# Mutations in a nanobody designed against BolA-like protein 2

Target, BolA-like protein 2: MAEPELSAEALRERLRRELGAEHVEVEDTTAARCAASFRVLVVAAAFRGKGLLQRHRLVNQALAAELGRIHALEQRTLTPEQWAEQGGQ

Starting nanobody: ELQLVESGGGLVQAGGSLTVSCAASGRTISDFTMGWSRQAPGKERELVAVIDKSGDTWYADTVKGRFTISRDNAKNTLYLQMNSLKPEDTAMYYCAARESVLEPFQYWGQGTQVTVSG

Computed backbone of the complex, before any changes:
Amino acid sequence: MAEPELSAEALRERLRRELGAEHVEVEDTTAARCAASFRVLVVAAAFRGKGLLQRHRLVNQALAAELGRIHALEQRTLTPEQWAEQGGQ
Amino acid sequence: ELQLVESGGGLVQAGGSLTVSCAASGRTISDFTMGWSRQAPGKERELVAVIDKSGDTWYADTVKGRFTISRDNAKNTLYLQMNSLKPEDTAMYYCAARESVLEPFQYWGQGTQVTVSG
Repeated sequence: MAEPELSAEALRERLRRELGAEHVEVEDTTAARCAASFRVLVVAAAFRGKGLLQRHRLVNQALAAELGRIHALEQRTLTPEQWAEQGGQ
Repeated sequence: ELQLVESGGGLVQAGGSLTVSCAASGRTISDFTMGWSRQAPGKERELVAVIDKSGDTWYADTVKGRFTISRDNAKNTLYLQMNSLKPEDTAMYYCAARESVLEPFQYWGQGTQVTVSG
């Protein structure tokens, strides 16, 4: 079965849907890493009360269908409160 | 180091259009993800638009369909075209840059005021 194209837009939509994220940005770093690679910023209420390892597991679970095709995934995971404290940056 | 200077702000009537600009120096903006944030008095700063190194864009729901971010790498300048302006768009608009989504925006201008009347 041919898989859909692995892309920044596909990951952004998946993260928004699966985590209810209010803000998602995905950078495609494939050219720099020579294999399908991404950096993600995810802001979601689902991260409240969770440490970074737990937040990263939630992101990995949300991307479970894509993760086997991703060489490197780097994450920045924030609660909405943390996002607001950083001035939405 | 990268330095950012905004310009083009002013007073405009509701429903009008305005373009704000951000002139960069010291380094080329092609090496950065660039963004526009705004802050109205008594409110938290809001990221309104981002353009990454590949040219992909993101917009806040509050401005989507009305604002357009663009860059001109040859002029080392970032733009925000604002159409169908509303009084709630009144804010100080800041240009910002970062090397990666993994970090907060590191470089900021001092801002340009946009005031929407009516």

The site lies mainly on the target's β-strands, where acidic Glu25 and Glu27 sit alongside basic Arg39 and Arg76. The nanobody's CDR3 loop meets all four, while its CDR2 touches target His23 and its framework meets the target's C-terminal end. Numbering is sequential along each chain and follows no antibody scheme.

All structures and outcomes here are computed, and none has been measured. Each variant is built on and compared with the template, the best design up to that point.

## The CDR3 loop

Thr28Pro with Arg98Glu gives a large predicted loss. In the template, CDR1 residue Thr28 has no stable target contact, whereas Arg98 in CDR3 forms a salt bridge with target Glu25. The variant cannot be placed reliably on the target. Setting one carboxylate against another is a likely cause, although the proline may contribute.

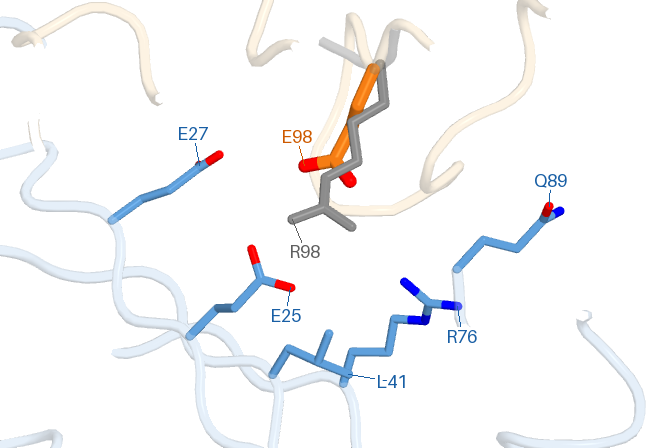
Arg98Glu overlaid on the template's pose near target Glu25 and Arg76, with the old side chain gray, the new one orange and target residues blue. The close-ups each come from a single predicted structure, whose polar contacts are dashed; the text counts only contacts that most of the models share.

Val101Asp with Leu102Trp also produces a large predicted loss. Val101 normally rests against target Glu27, Arg39 and Val40, and Leu102 against target Arg39, Glu74 and Gln75. No dependable binding mode remains. Either an added charge beside target Glu27 or the bulky indole could be responsible.

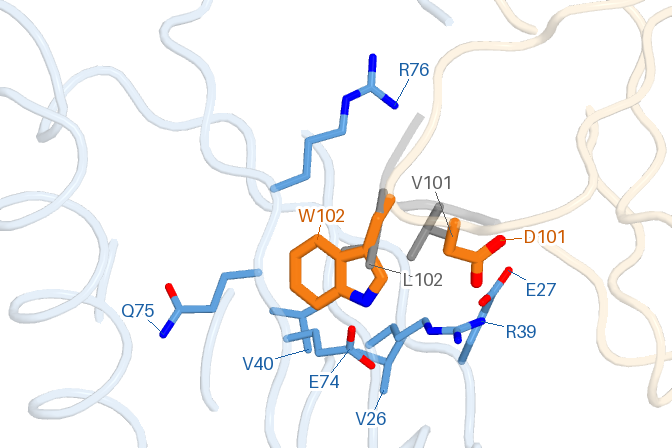
Val101Asp and Leu102Trp overlaid on the template's pose, with target Glu27, Arg39, Glu74 and Gln75.

Val101Ile leaves the prediction essentially unchanged and is not kept. The longer side chain additionally reaches target Val26 and Leu41. Of valine's backbone hydrogen bonds, that to target Arg76 survives and that to Glu27 disappears, so the extra packing may offset a lost bond.

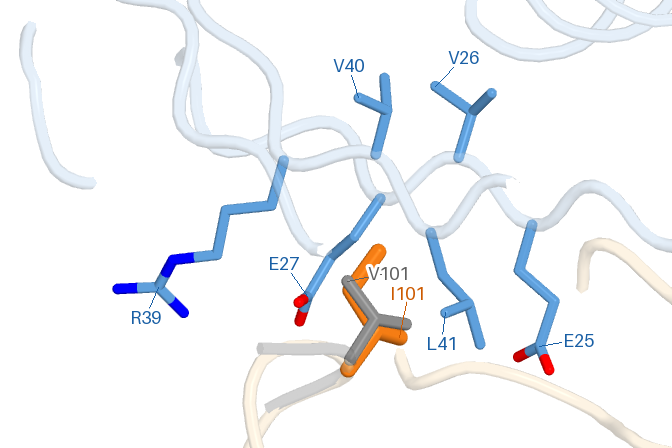
Val101Ile among target Val26, Glu27, Arg39, Val40 and Leu41.

Combining Glu99His with Val101Asp leads to a large predicted loss. Glu99 only grazes target Glu27 in the template, while Val101 packs against it, and the variant has no credible docked position. Aspartate at 101 is again suspect, though it is not tested alone.

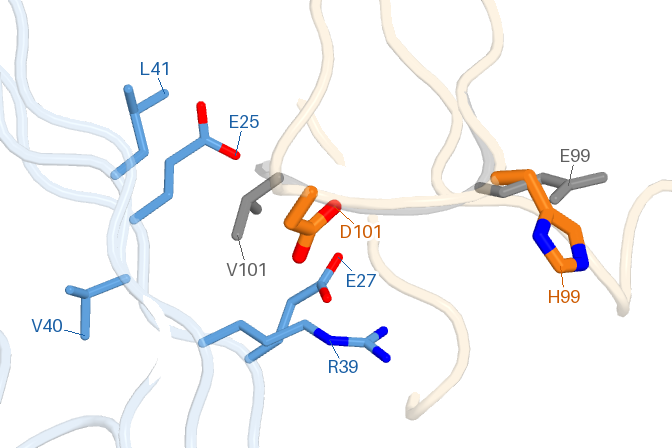
Glu99His and Val101Asp overlaid on the template's pose, with target Glu25, Glu27 and Arg39.

## CDR1 and CDR3 around target Glu27

Thr33Ser, in CDR1, brings a predicted gain and enters the template. Both residues make only marginal contact with target Glu27, so the local contacts do not explain the result. Elsewhere, binder Trp58 now meets target Glu25 and binder Ser100 meets target Arg39. Removing a methyl group may let the neighboring loops settle closer.

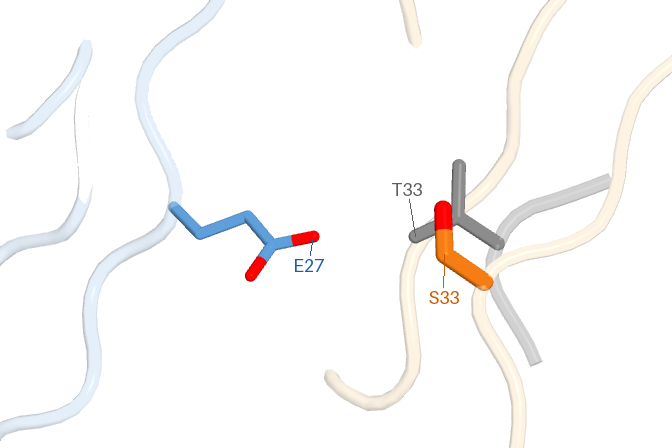
Thr33Ser beside target Glu27.

On this template, Val101Trp causes a large predicted loss. Valine's packing against target Glu27, Arg39 and Val40 gives way to an uncertain placement of the whole binder. An indole is probably too large for a position whose backbone lies close enough to hydrogen-bond to the target.

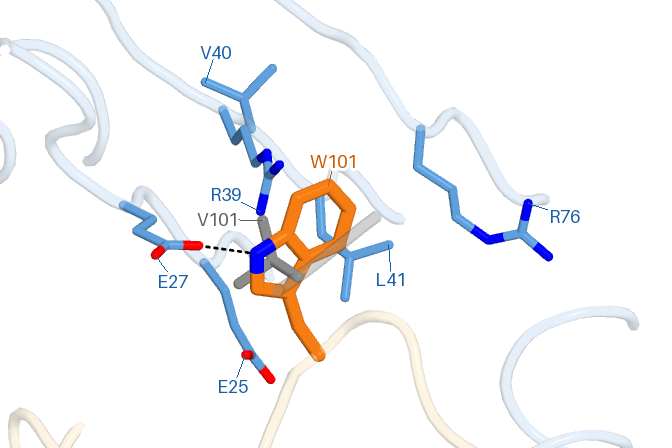
Val101Trp with target Glu27, Arg39, Val40 and Arg76.

For Val101Tyr, the predicted loss is likewise large. No well-defined complex emerges to replace valine's packing and hydrogen bonds. Together with the tryptophan result, this suggests that the space cannot hold a large aromatic side chain.

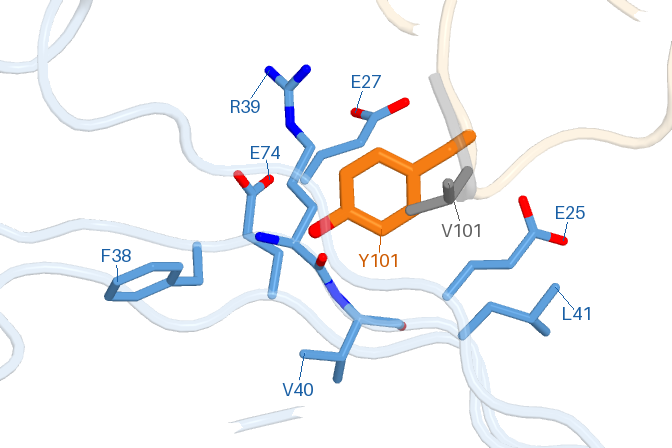
Val101Tyr overlaid on the template's pose, with target Glu27, Arg39, Val40 and Leu41.

## CDR2 and CDR3 along the acidic strand

Asp52Ser with Ser100Asn yields a large predicted gain, and both join Ser33 in the template. In CDR2, Asp52 scarcely reaches target Glu27, whereas Ser52 packs against it. Asn100 keeps serine's contact with target Arg39. Binder Ser33 gains a hydrogen bond to target Glu27, binder Asp56 packs against that same glutamate, and binder Ser54 bonds to the backbone of target Asp28, although Val101 loses contact with target Val40. Removing a negative charge plausibly lets CDR2 approach this acidic strand, but the contributions of the two mutations cannot be separated.

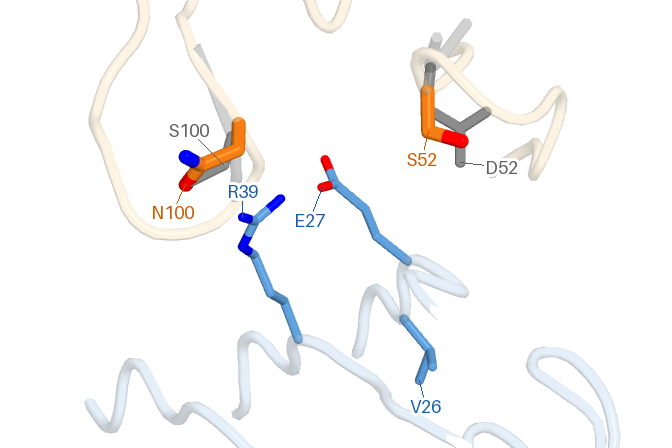
Asp52Ser and Ser100Asn with target Val26, Glu27 and Arg39.

Val101Ile, repeated in this background, now gives a predicted loss. Isoleucine picks up target Val26 and Val40 but gives up Leu41 and the backbone hydrogen bond to Glu27. Binder Ser33 and Asp56 also lose their contacts with that glutamate. With CDR2 more closely engaged, there may be less room for the additional carbon.

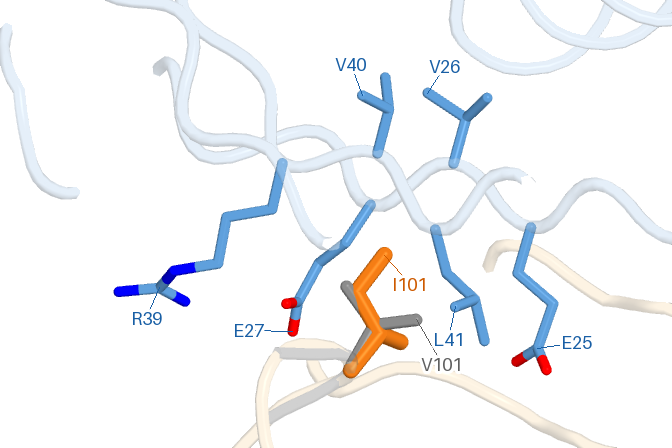
Val101Ile with target Glu25, Val26, Glu27, Val40 and Leu41.

Ser54Gly is neutral in the prediction, and the template retains serine. The hydrogen bond to the backbone of target Asp28 disappears, as does that between binder Ser33 and target Glu27. Neither bond therefore appears essential.

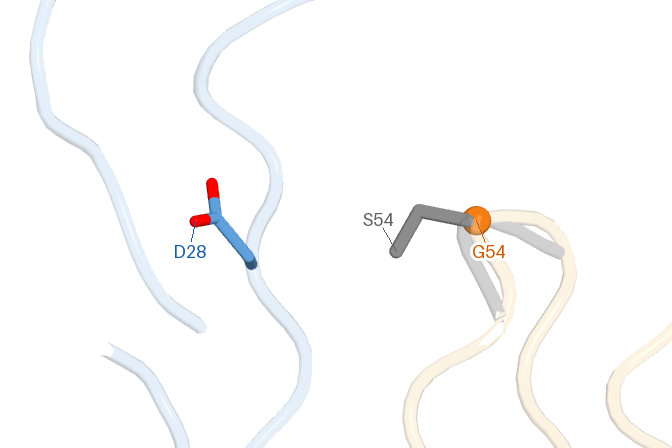
Ser54Gly beside target Asp28.

A large predicted loss follows from Ser52Lys. Lysine still touches target Glu27, reaches Val26 and forms a salt bridge with Glu25. However, binder Ser33 and Asp56 lose their contacts with target Glu27, and binder Ser54 its bond to target Asp28. The charge suits the strand, but the long side chain seems to hold the surrounding residues away.

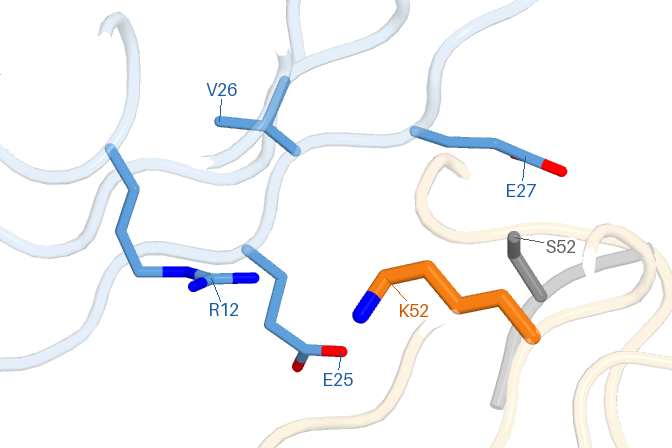
Ser52Lys with target Glu25, Val26 and Glu27.

Val50Tyr with Asp56Ile, both in CDR2, results in a predicted loss. Val50 hardly contacts target Glu25, whereas tyrosine hydrogen-bonds to it and lies against target His23 and Trp83. Ile56 touches target Arg12 in place of aspartate's packing with Glu27 and bond to the Asp28 backbone. The binder shifts, its Ser33 and Ser52 moving from target Glu27 to Glu25. The new contacts apparently do not compensate, and either mutation could drive the move.

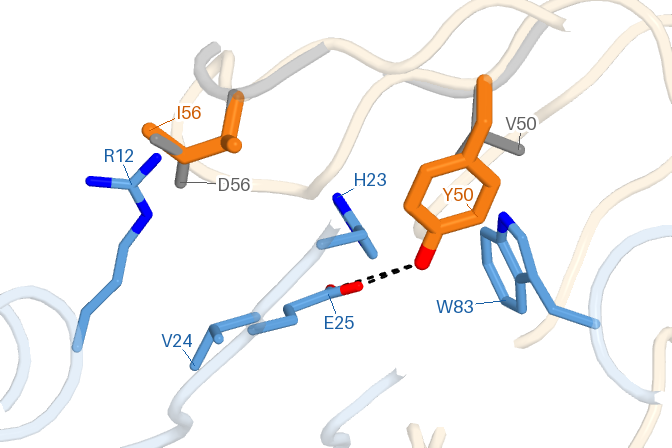
Val50Tyr and Asp56Ile with target Arg12, His23, Glu25 and Trp83, the old binder overlaid on the new pose.

## Charged contacts and the edges of the site

Arg98Ser incurs a large predicted loss. Serine cannot reproduce the salt bridge to target Glu25, and the binder no longer docks convincingly. This single mutation shows that the prediction depends on Arg98, whose bridge presumably outweighs any repulsion from nearby target Arg76.

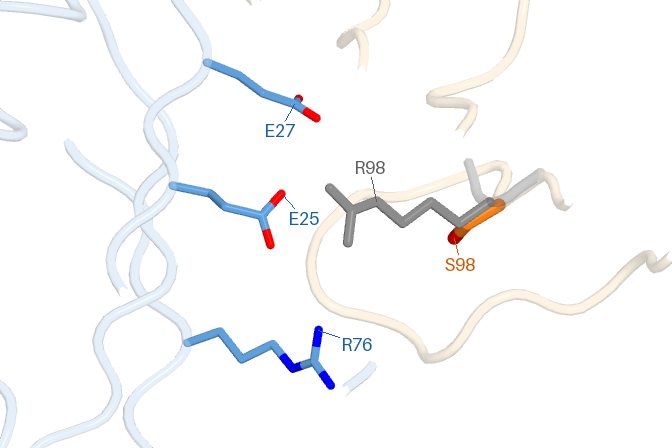
Arg98Ser overlaid on the template's pose, with target Glu25, Glu27 and Arg76.

With Arg98Asn and Leu102Val together, the predicted loss is again large. Asparagine lacks the charge to pair with target Glu25, and valine is shorter than the leucine that spans target Arg39, Glu74, Gln75 and Arg76. The complex is left poorly defined. Losing arginine could suffice, so the effect of valine remains unknown.

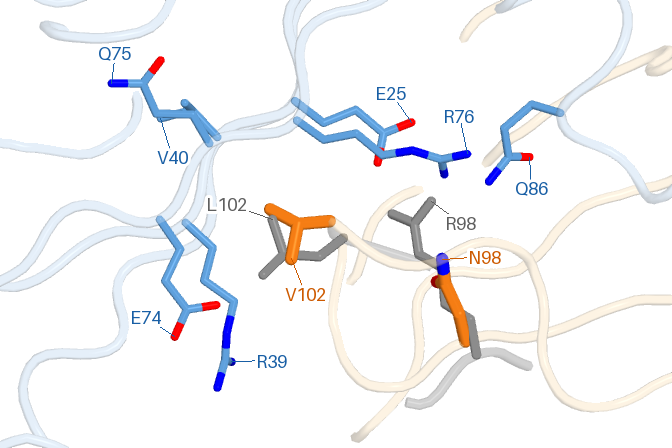
Arg98Asn and Leu102Val with target Glu25, Arg39, Glu74, Gln75 and Arg76.

Pairing Ser52Lys with Asp56His produces a large predicted loss. Lysine again bridges to target Glu25, but histidine keeps neither of aspartate's contacts with target Glu27 and Asp28. The hydrogen bonds from binder Ser33 and Ser54 vanish, and binder Leu102 leaves target Arg76. Histidine thus fails to rescue the lysine mutation.

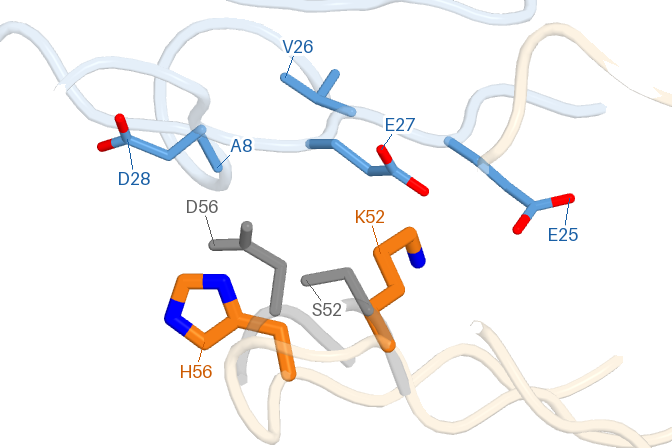
Ser52Lys and Asp56His along target Glu25, Val26, Glu27 and Asp28.

Asp56Ser alone gives a large predicted loss. Serine merely brushes target Val26, whereas aspartate packs against target Glu27 and hydrogen-bonds to the Asp28 backbone. A carboxylate is a good acceptor for a backbone amide, which may explain its value even beside acidic residues.

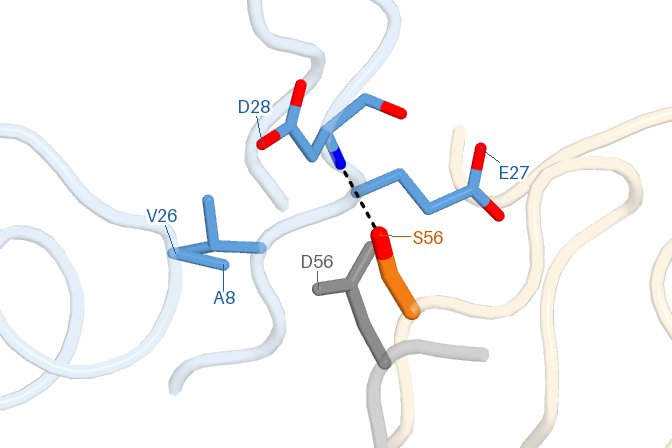
Asp56Ser with target Val26, Glu27 and Asp28.

Pro104Asp, in CDR3, comes out as a predicted loss. Proline lies against target Arg76, while aspartate forms a salt bridge with it and a hydrogen bond to target Gln86. The binder shifts, bringing framework Ser37 onto target Gly87 and taking its Ser33 and Ser52 off target Glu27. Proline's rigidity may help hold the loop in register.

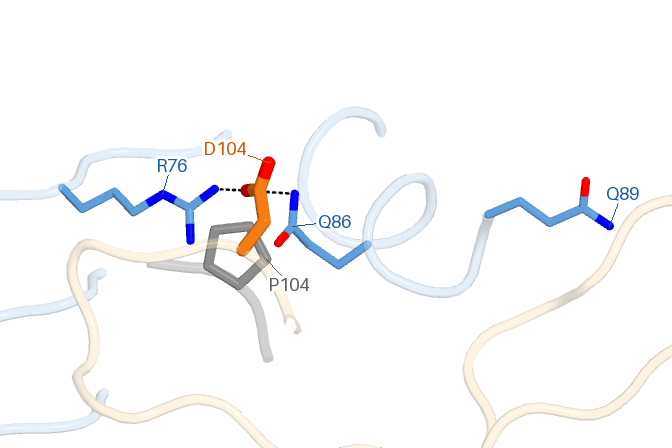
Pro104Asp with target Arg76, Gln86 and Gln89.

## The interface as a whole

The best design carries Thr33Ser, Asp52Ser and Ser100Asn. It represents a large predicted gain over the start, and its interface is modelled with confidence.

Final nanobody: ELQLVESGGGLVQAGGSLTVSCAASGRTISDFSMGWSRQAPGKERELVAVISKSGDTWYADTVKGRFTISRDNAKNTLYLQMNSLKPEDTAMYYCAARENVLEPFQYWGQGTQVTVSG

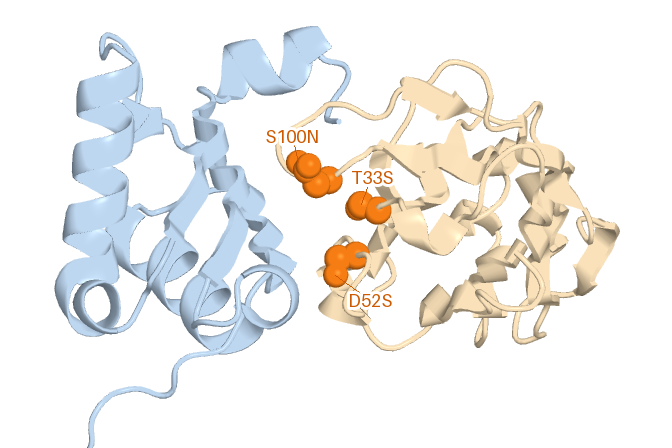
The final complex, with the target pale blue, the binder pale orange and side chains that differ from the start as orange spheres.

The predictions favor a binder whose CDR3 lies close against the target's strands, with arginine at 98 to pair with target Glu25 and a compact valine at 101, whose backbone bonds to target Glu27 and Arg76. Proline is preferred to aspartate at 104. Leu102 supplies broad packing, although it is never varied alone.

Beside target Glu27, they favor small, neutral serines at binder positions 33 and 52, the latter introduced together with Asn100 against target Arg39. Aspartate is preferred at 56, where it reaches the backbone of target Asp28, while 54 tolerates glycine.

They argue against removing binder Arg98 or Asp56, against large aromatics and probably acids at 101, and against lysine at 52. In these models, a new salt bridge or hydrogen bond does not pay when it comes with disruption of the close fit around target Glu27.